# Sequence changes in a nanobody against a bacterial dehydratase

The target was a dehydratase from Pseudomonadota, possibly a single domain of the protein.

Target sequence: MQFVIDPAHPCLPGHFPGHPIVPGVVLLDRVVEAIEADAGPLHGVRLPQVKFLQPLHPGEVARIELDGAAPRWRFRVMRDDVLLASGDVVAGGAP

Starting nanobody, numbered sequentially along the chain like the target: QVQLQESGGGLVQPGGSLRLSCAASGSIFSILLMGWYRQAPGKQREQVATITDDGSTYYADSVKGRFTISRDNAKNTVYLQMNSLKPEDTAVYYCNAFYRDGEDQLYKSWGQGTQVTVSS

Predicted starting complex, target first:
């Protein structure tokens, strides 16, 4: 699944004026949306081992790669061949 | 173990306004993002608006210019001001949050939902 954050999307005041960065939690929100599109609504998830490696700027195309199935997925957020973020999503709430 | 409690739904005429509230309670160390999804009967759940702890916002195109999300960090509460409501805004609105607990684990949880009906 691919997504783009609208360049008009608000960024933090003072946060890289002229060079805005998409907040990492927004990437994670899109990952969970991608899982729900295939697996249906989730009732609560834990996200262990999340790493943010490179920034995503508004207007750049990101791709979500998912492996696994309920209750555990592994994700990678890619810009072209560059890994931006990775981690796991575990459904069923906290262990 | 975070609970999300929505309120403020109801029946309103087209062109009217409603304000939704959602309070988060429980074992919270920090809330990174709160937001609203909605689901109409027979449709997939769709994101409506989100706000991060740093104040960044996102809106679905269908609600831009009509809905405003805001947040009270002292109360762990998010608000959705919905103006110029249309029949197509009719749905159950669910609060959601990304948060960390005291063990630095990252979670996302959803509330029970509040019904919004826009009808003449």

Nothing here was measured: the complexes were predicted structures, and every effect on binding was estimated from their computed interfaces.

(1) The first mutant had histidine in place of Lys108 in the nanobody's CDR3, and was computed to be favorable. Lysine had formed a salt bridge with the target's Asp29 and packed against Val32. Histidine gave those up and packed against target Val45, keeping the backbone hydrogen bond to that residue. Meanwhile, the nanobody's Leu33 and Tyr37 settled against Asp29, although some contacts elsewhere were lost. The new packing may have outweighed the salt bridge, since exposed charge pairs often contribute little. This mutant became the parent sequence, the basis for the next comparison.

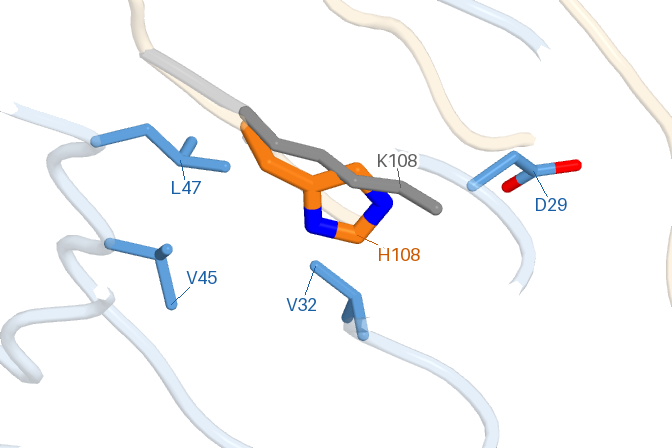
Histidine in place of Lys108 near target Asp29, Val32, Val45 and Leu47, with the old side chain gray, the new one orange and target residues blue. The close-ups each come from a single predicted structure, whose polar contacts are dashed; the description keeps to bonds found in a majority of the models.

(2) Threonine in place of Tyr59, in CDR2, was computed to be unfavorable. Both side chains only grazed the target's His9, so the contacts did not explain the difference. The parent sequence kept its tyrosine.

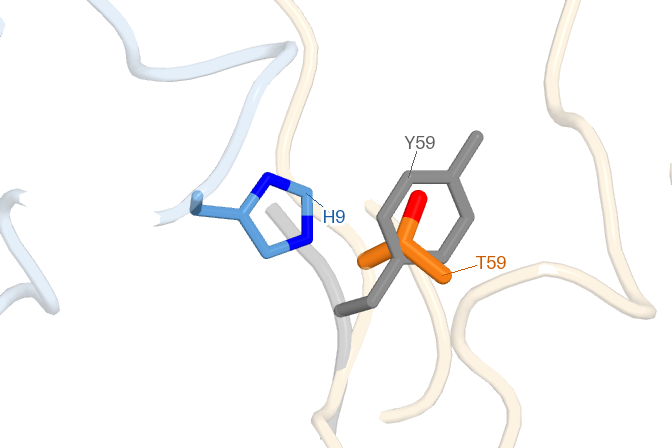
Threonine in place of Tyr59, beside target His9.

(3) With leucine in place of Thr57, also in CDR2, the computed effect was favorable. Threonine had hardly reached the target's His9. Leucine packed against both His9 and Leu12, and its backbone formed a hydrogen bond with the backbone of His9. The longer, nonpolar side chain probably fitted this target loop well enough to hold the two main chains together. The change joined His108 in the parent sequence.

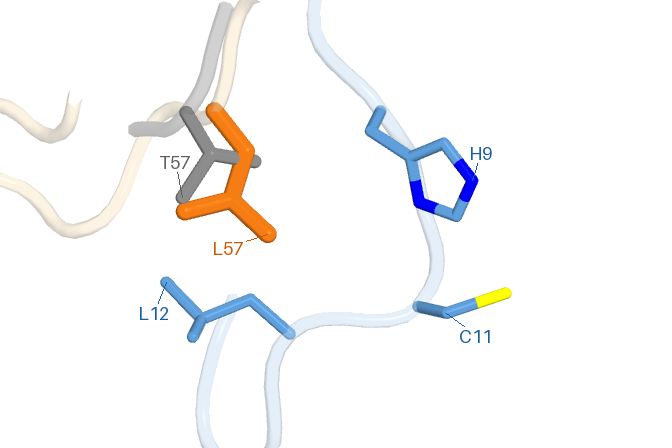
Leucine in place of Thr57, with target His9, Cys11 and Leu12.

(4) This mutant combined proline in place of Leu32 in CDR1, asparagine in place of Thr52 and histidine in place of Asp54 in CDR2, and tyrosine in place of His108. It was computed to be strongly unfavorable. Proline still packed on the target's Val25, and tyrosine added a hydrogen bond to Asp29 and packing on Val32. However, Asn52 loosened the contact with target Pro23, His54 found no steady partner, and the nanobody's Tyr37, Leu57 and Tyr58 each lost packing. No single change could be blamed, and none was kept.

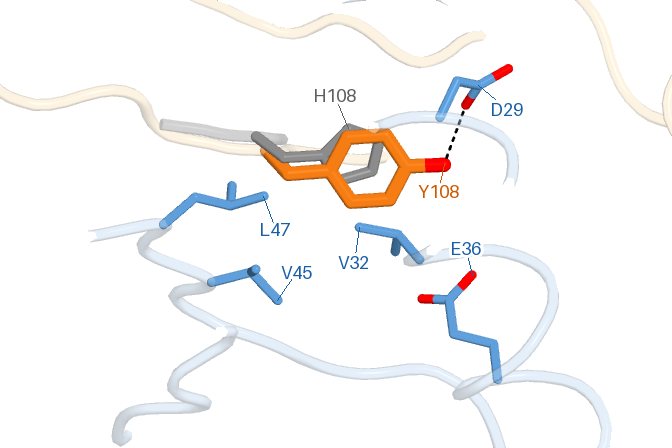
Tyrosine in place of His108, with target Asp29, Val32, Glu36, Val45 and Leu47.

(5) Arginine in place of Leu33 in CDR1, asparagine in place of Asp54, and, in CDR3, methionine in place of Phe98 and isoleucine in place of Leu106 were together computed to be highly unfavorable. The mutant could not be placed reliably on the target. In the parent sequence, Leu33 and Phe98 had covered the target helix around Val25 and Asp29, while Leu106 had held target Leu47 by packing and a backbone hydrogen bond. Disturbing these neighboring contacts at once may have been too much, and the changes were dropped.

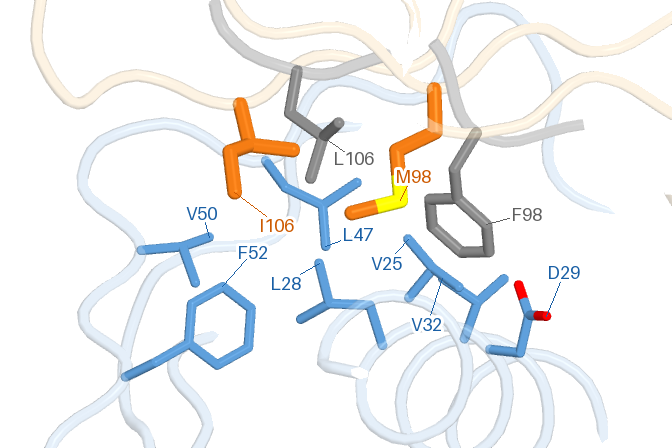
Methionine in place of Phe98 and isoleucine in place of Leu106, with target Val25, Leu28, Asp29, Val32, Leu47, Val50 and Phe52.

(6) Valine in place of Thr52 was computed to be about neutral. These side chains have nearly the same shape, and both packed against the target's Pro23, suggesting that the threonine hydroxyl was dispensable. A salt bridge appeared between nanobody Arg45 and target Glu36 without an overall gain. The parent sequence stayed as it was.

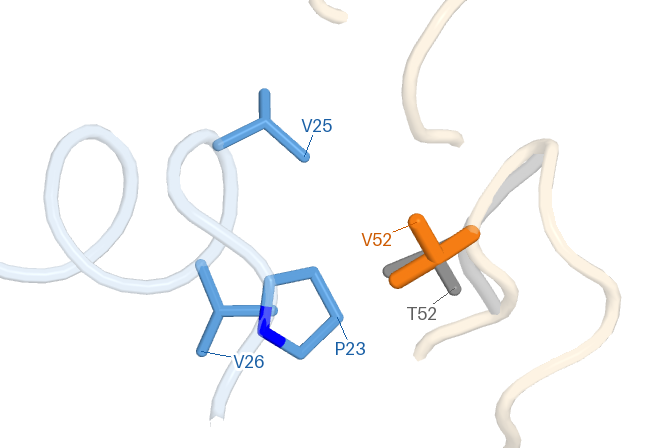
Valine in place of Thr52, near target Pro23, Val25 and Val26.

(7) The mutant with lysine in place of Leu33 was computed to be very unfavorable. Leucine had packed against the target's Val25, Val26 and Asp29. Lysine formed a salt bridge with Asp29 but lost Val26, and the nanobody's Tyr37, Thr52 and Leu57 lost packing too. Drawing a charge out of water into a nonpolar patch is costly, and the salt bridge probably did not repay that cost. Leu33 was retained.

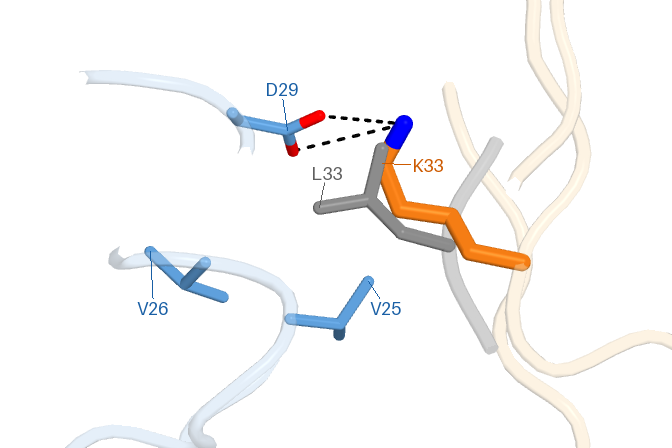
Lysine in place of Leu33, with target Val25, Val26 and Asp29.

(8) Next came leucine in place of Gly55 and isoleucine in place of Ser56 in CDR2, with lysine in place of Asn96 and leucine in place of Phe98 in CDR3. The computed result was strongly unfavorable, and no dependable binding arrangement emerged. Gly55 and Ser56 had only brushed the target, whereas Asn96 had hydrogen-bonded to its Asp29 and Phe98 had lain across its main nonpolar patch. The CDR3 changes were plausible culprits, but replacing a glycine can also strain a turn. The mutant was discarded.

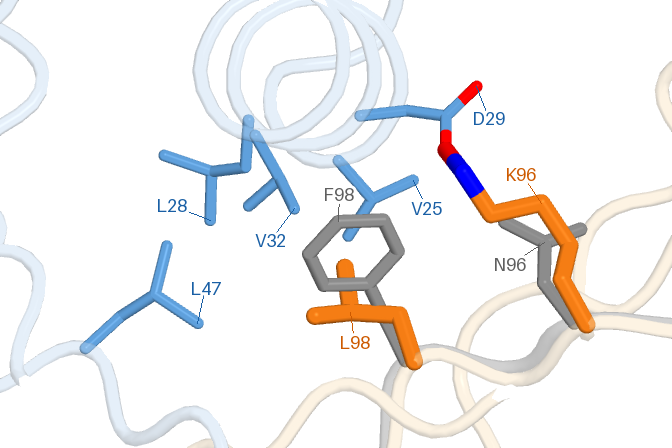
Leucine in place of Phe98 and lysine in place of Asn96, with target Val25, Leu28, Asp29, Val32 and Leu47.

(9) Aspartate in place of Tyr58, in CDR2, was computed to be unfavorable. The tyrosine ring had rested on the target's Ile5, Ala8, Pro23 and Val26. Aspartate exchanged all that packing for a salt bridge with target Arg30, and the nanobody's Leu57 stopped packing on His9. As at position 33, a charge pair seemed a poor substitute for covering nonpolar surface. The parent sequence was unchanged.

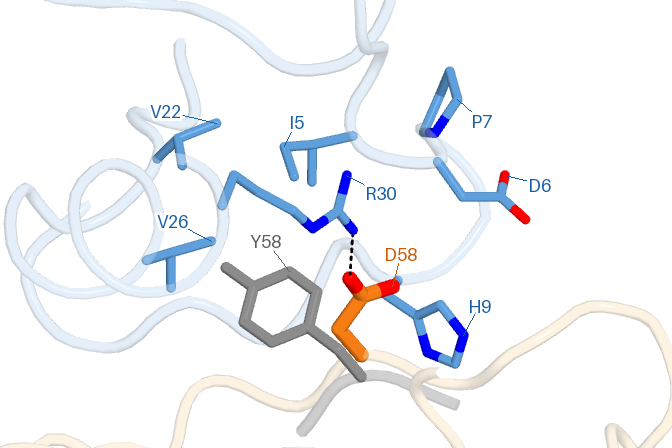
Aspartate in place of Tyr58, with target Ile5, Asp6, Pro7, His9, Val22, Val26 and Arg30.

(10) A mutant carrying threonine in place of Asp54, glutamine in place of Leu57, arginine in place of Tyr58 and leucine in place of His108 was computed to be markedly unfavorable. Thr54 made no lasting contact, and Gln57 lost the hydrogen bond and packing with the target's His9. Arg58 still packed on target Ile5 but brought its positive charge close to Arg30. Leu108 kept the backbone bond to target Val45 and packed on Val32 as well. The damage therefore seemed to center on CDR2, although the changes were not separated. None was carried forward.

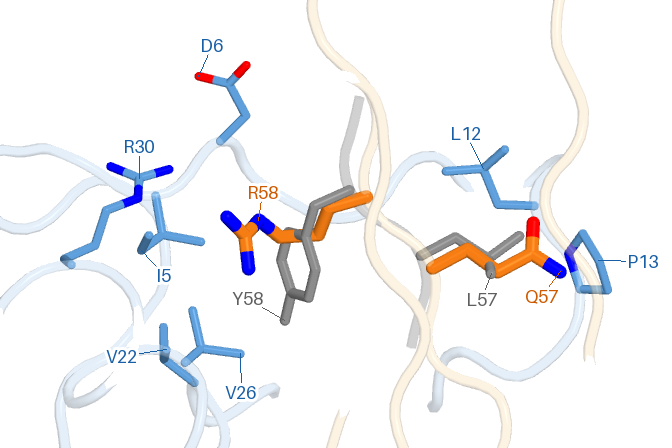
Arginine in place of Tyr58 and glutamine in place of Leu57, with target Ile5, Asp6, Leu12, Pro13, Val22, Val26 and Arg30.

(11) For tryptophan in place of Leu57, the computed effect was unfavorable. A backbone hydrogen bond to the target's His9 remained, but the large ring packed on Pro10 instead of His9 and Leu12. The nanobody's Thr52 also lost its packing on target Pro23. Tryptophan may have been too bulky to sit where leucine had, and leucine stayed.

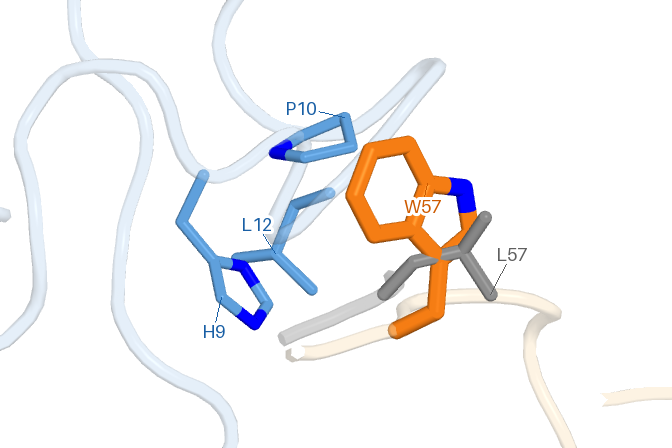
Tryptophan in place of Leu57, with target His9, Pro10 and Leu12.

(12) Arginine in place of Tyr107, in CDR3, was computed to be severely unfavorable, leaving the nanobody without a well-defined position on the target. Tyrosine had packed against the target's Arg46. The change removed that ring and would have set two positive charges side by side, a likely reason for the result. It was not kept.

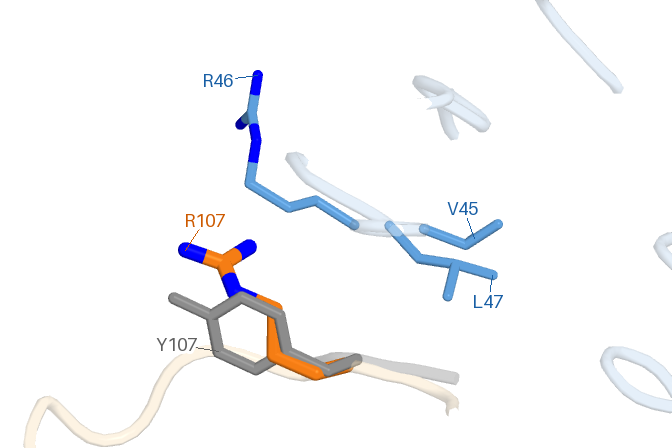
Arginine in place of Tyr107, laid onto the parent sequence's pose beside target Val45, Arg46 and Leu47.

(13) This mutant combined valine in place of Thr52 and asparagine in place of Asp54 with two CDR3 changes, leucine in place of Gly102 and phenylalanine in place of Tyr107. It was computed to be favorable. Val52 still packed on the target's Pro23, Asn54 still skimmed His15 and Pro23, and Phe107 still packed on Arg46. Position 102 had no steady contact before or after. Nanobody Arg45 gained packing on target Pro41, while nanobody Gln105 lost a hydrogen bond to the backbone of Leu47. These small shifts did not explain the gain, and only Val52 had been tested alone, with a neutral result. All four changes entered the parent sequence.

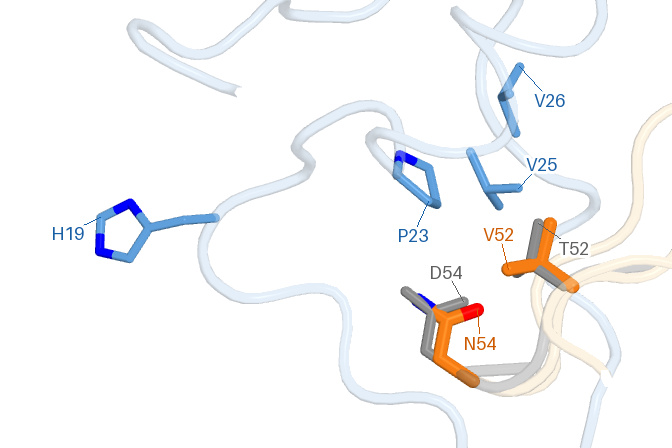
Valine in place of Thr52 and asparagine in place of Asp54, with target His19, Pro23, Val25 and Val26.

(14) Tyrosine in place of Leu57 was computed to be unfavorable. It made only glancing contact with the target's His9, losing both the backbone hydrogen bond and the packing on Leu12. Together with the tryptophan result, this suggested that the site suited a branched aliphatic side chain better than a large ring. Leu57 remained.

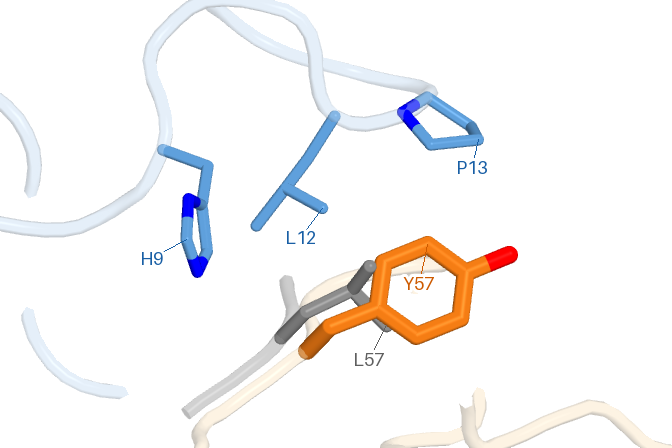
Tyrosine in place of Leu57, with target His9, Leu12 and Pro13.

(15) With tryptophan in place of Phe98, the mutant was computed to be strongly unfavorable. Tryptophan kept phenylalanine's packing on the target's Val25, Leu28, Asp29, Val32 and Leu47, and even added a hydrogen bond to Asp29. Nanobody Arg45 traded its packing on target Pro41 for a salt bridge with Glu36. The contacts did not account for so large a penalty, though the bigger ring may have crowded a snug site. The parent sequence kept Phe98.

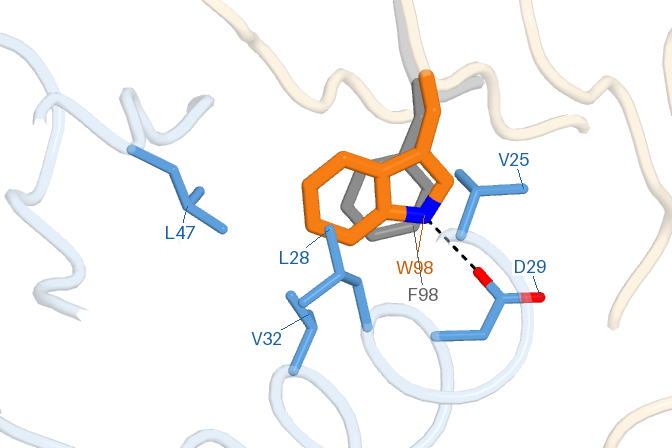
Tryptophan in place of Phe98, with target Val25, Leu28, Asp29, Val32 and Leu47.

(16) Valine in place of Tyr59 was computed to be unfavorable. In this parent sequence the tyrosine packed on the target's His9, whereas valine made no steady contact. The nanobody's Leu57 also lost its backbone bond to His9, and Tyr58 lost its packing on target Ile5. Since threonine had also fared worse here, the ring may have helped to position this stretch of CDR2. Tyrosine was retained.

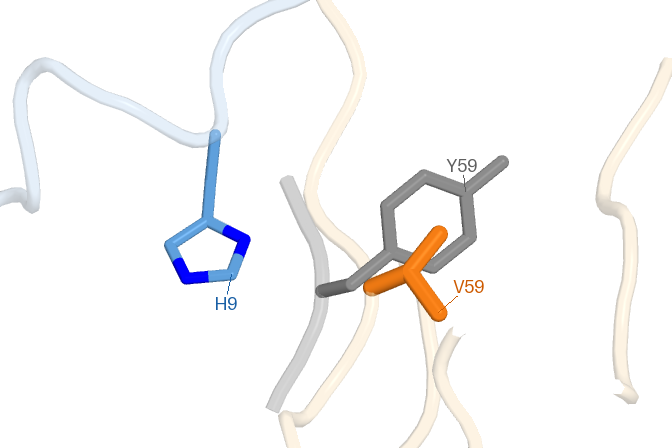
Valine in place of Tyr59, beside target His9.

(17) The computed effect of asparagine in place of Phe98 was highly unfavorable, and the complex could no longer be modelled with confidence. A small polar amide probably could not cover the patch formed by the target's Val25, Leu28, Val32 and Leu47. With both a larger and a smaller side chain faring badly, the site appeared selective for phenylalanine's size and shape. The change was dropped.

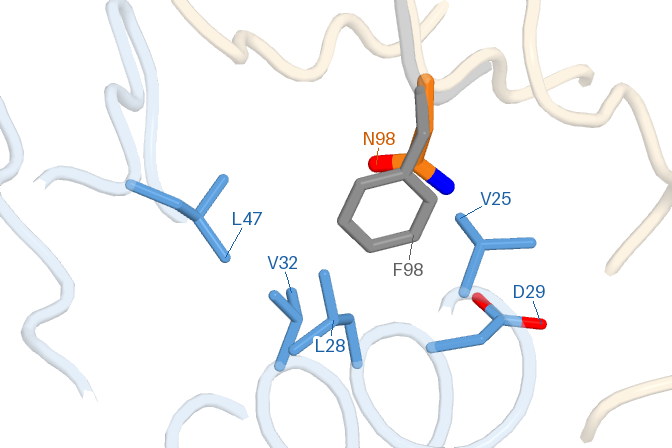
Asparagine in place of Phe98, laid onto the parent sequence's pose with target Val25, Leu28, Asp29, Val32 and Leu47.

(18) Isoleucine in place of Asn54, phenylalanine in place of Tyr58, leucine in place of Phe98 and isoleucine in place of Phe107 were together computed to be unfavorable. Ile54 only brushed the target's Pro23, Phe58 kept much of tyrosine's packing, and Ile107 still lay against target Arg46. Leu98 reached target Val25 and Leu28 but no longer Asp29, Val32 or Leu47, and Leu57 lost its backbone bond to target His9. These losses were plausible causes, although no change was isolated. The parent sequence stood.

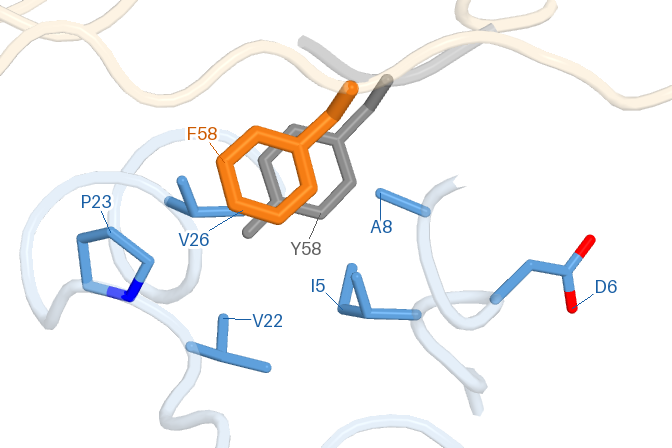
Phenylalanine in place of Tyr58, with target Ile5, Asp6, Ala8, Val22, Pro23 and Val26.

The best design overall was mutant 13, which differed from the start by Val52, Asn54, Leu57, Leu102, Phe107 and His108. It was computed to be far more favorable than the starting nanobody, and its interface was predicted with confidence.

Final sequence: QVQLQESGGGLVQPGGSLRLSCAASGSIFSILLMGWYRQAPGKQREQVATIVDNGSLYYADSVKGRFTISRDNAKNTVYLQMNSLKPEDTAVYYCNAFYRDLEDQLFHSWGQGTQVTVSS

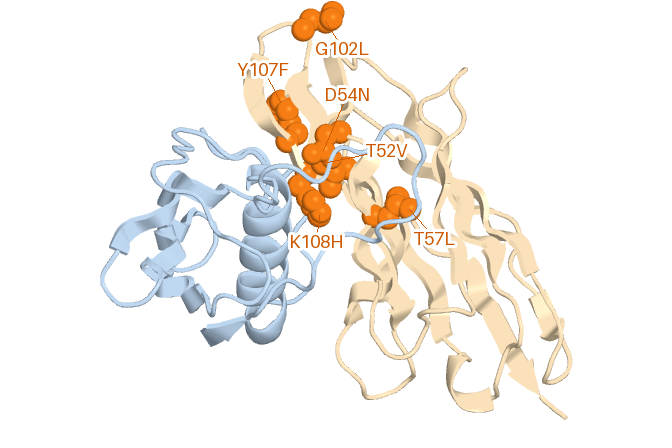
The final complex, with the target pale blue, the nanobody pale orange and the side chains that differ from the start as orange spheres.

The predictions favored a binder that covered the target helix from Val25 to Val32 with well-fitted nonpolar side chains, namely phenylalanine at nanobody position 98 and leucine at 33. In the final model, the target's Asp29 took hydrogen bonds from the uncharged Tyr37 and Asn96. Along the target loop from Val45 to Leu47, the nanobody's Leu106 and His108 supplied backbone hydrogen bonds and packing, with an uncharged ring at 107 against target Arg46. On the other side, the predictions favored leucine at 57 against target His9 and Leu12, an aromatic ring at 58 over target Ile5 and Val26, and tyrosine at 59. Position 52 accepted either threonine or valine against target Pro23.

The predictions disfavored trading packing for a salt bridge at nanobody positions 33 and 58, placing a positive charge beside the target's Arg46 and possibly Arg30, and shrinking the side chain at 59 or 98. They also disfavored larger rings at 57 and 98, where a close fit seemed to matter more than added bulk.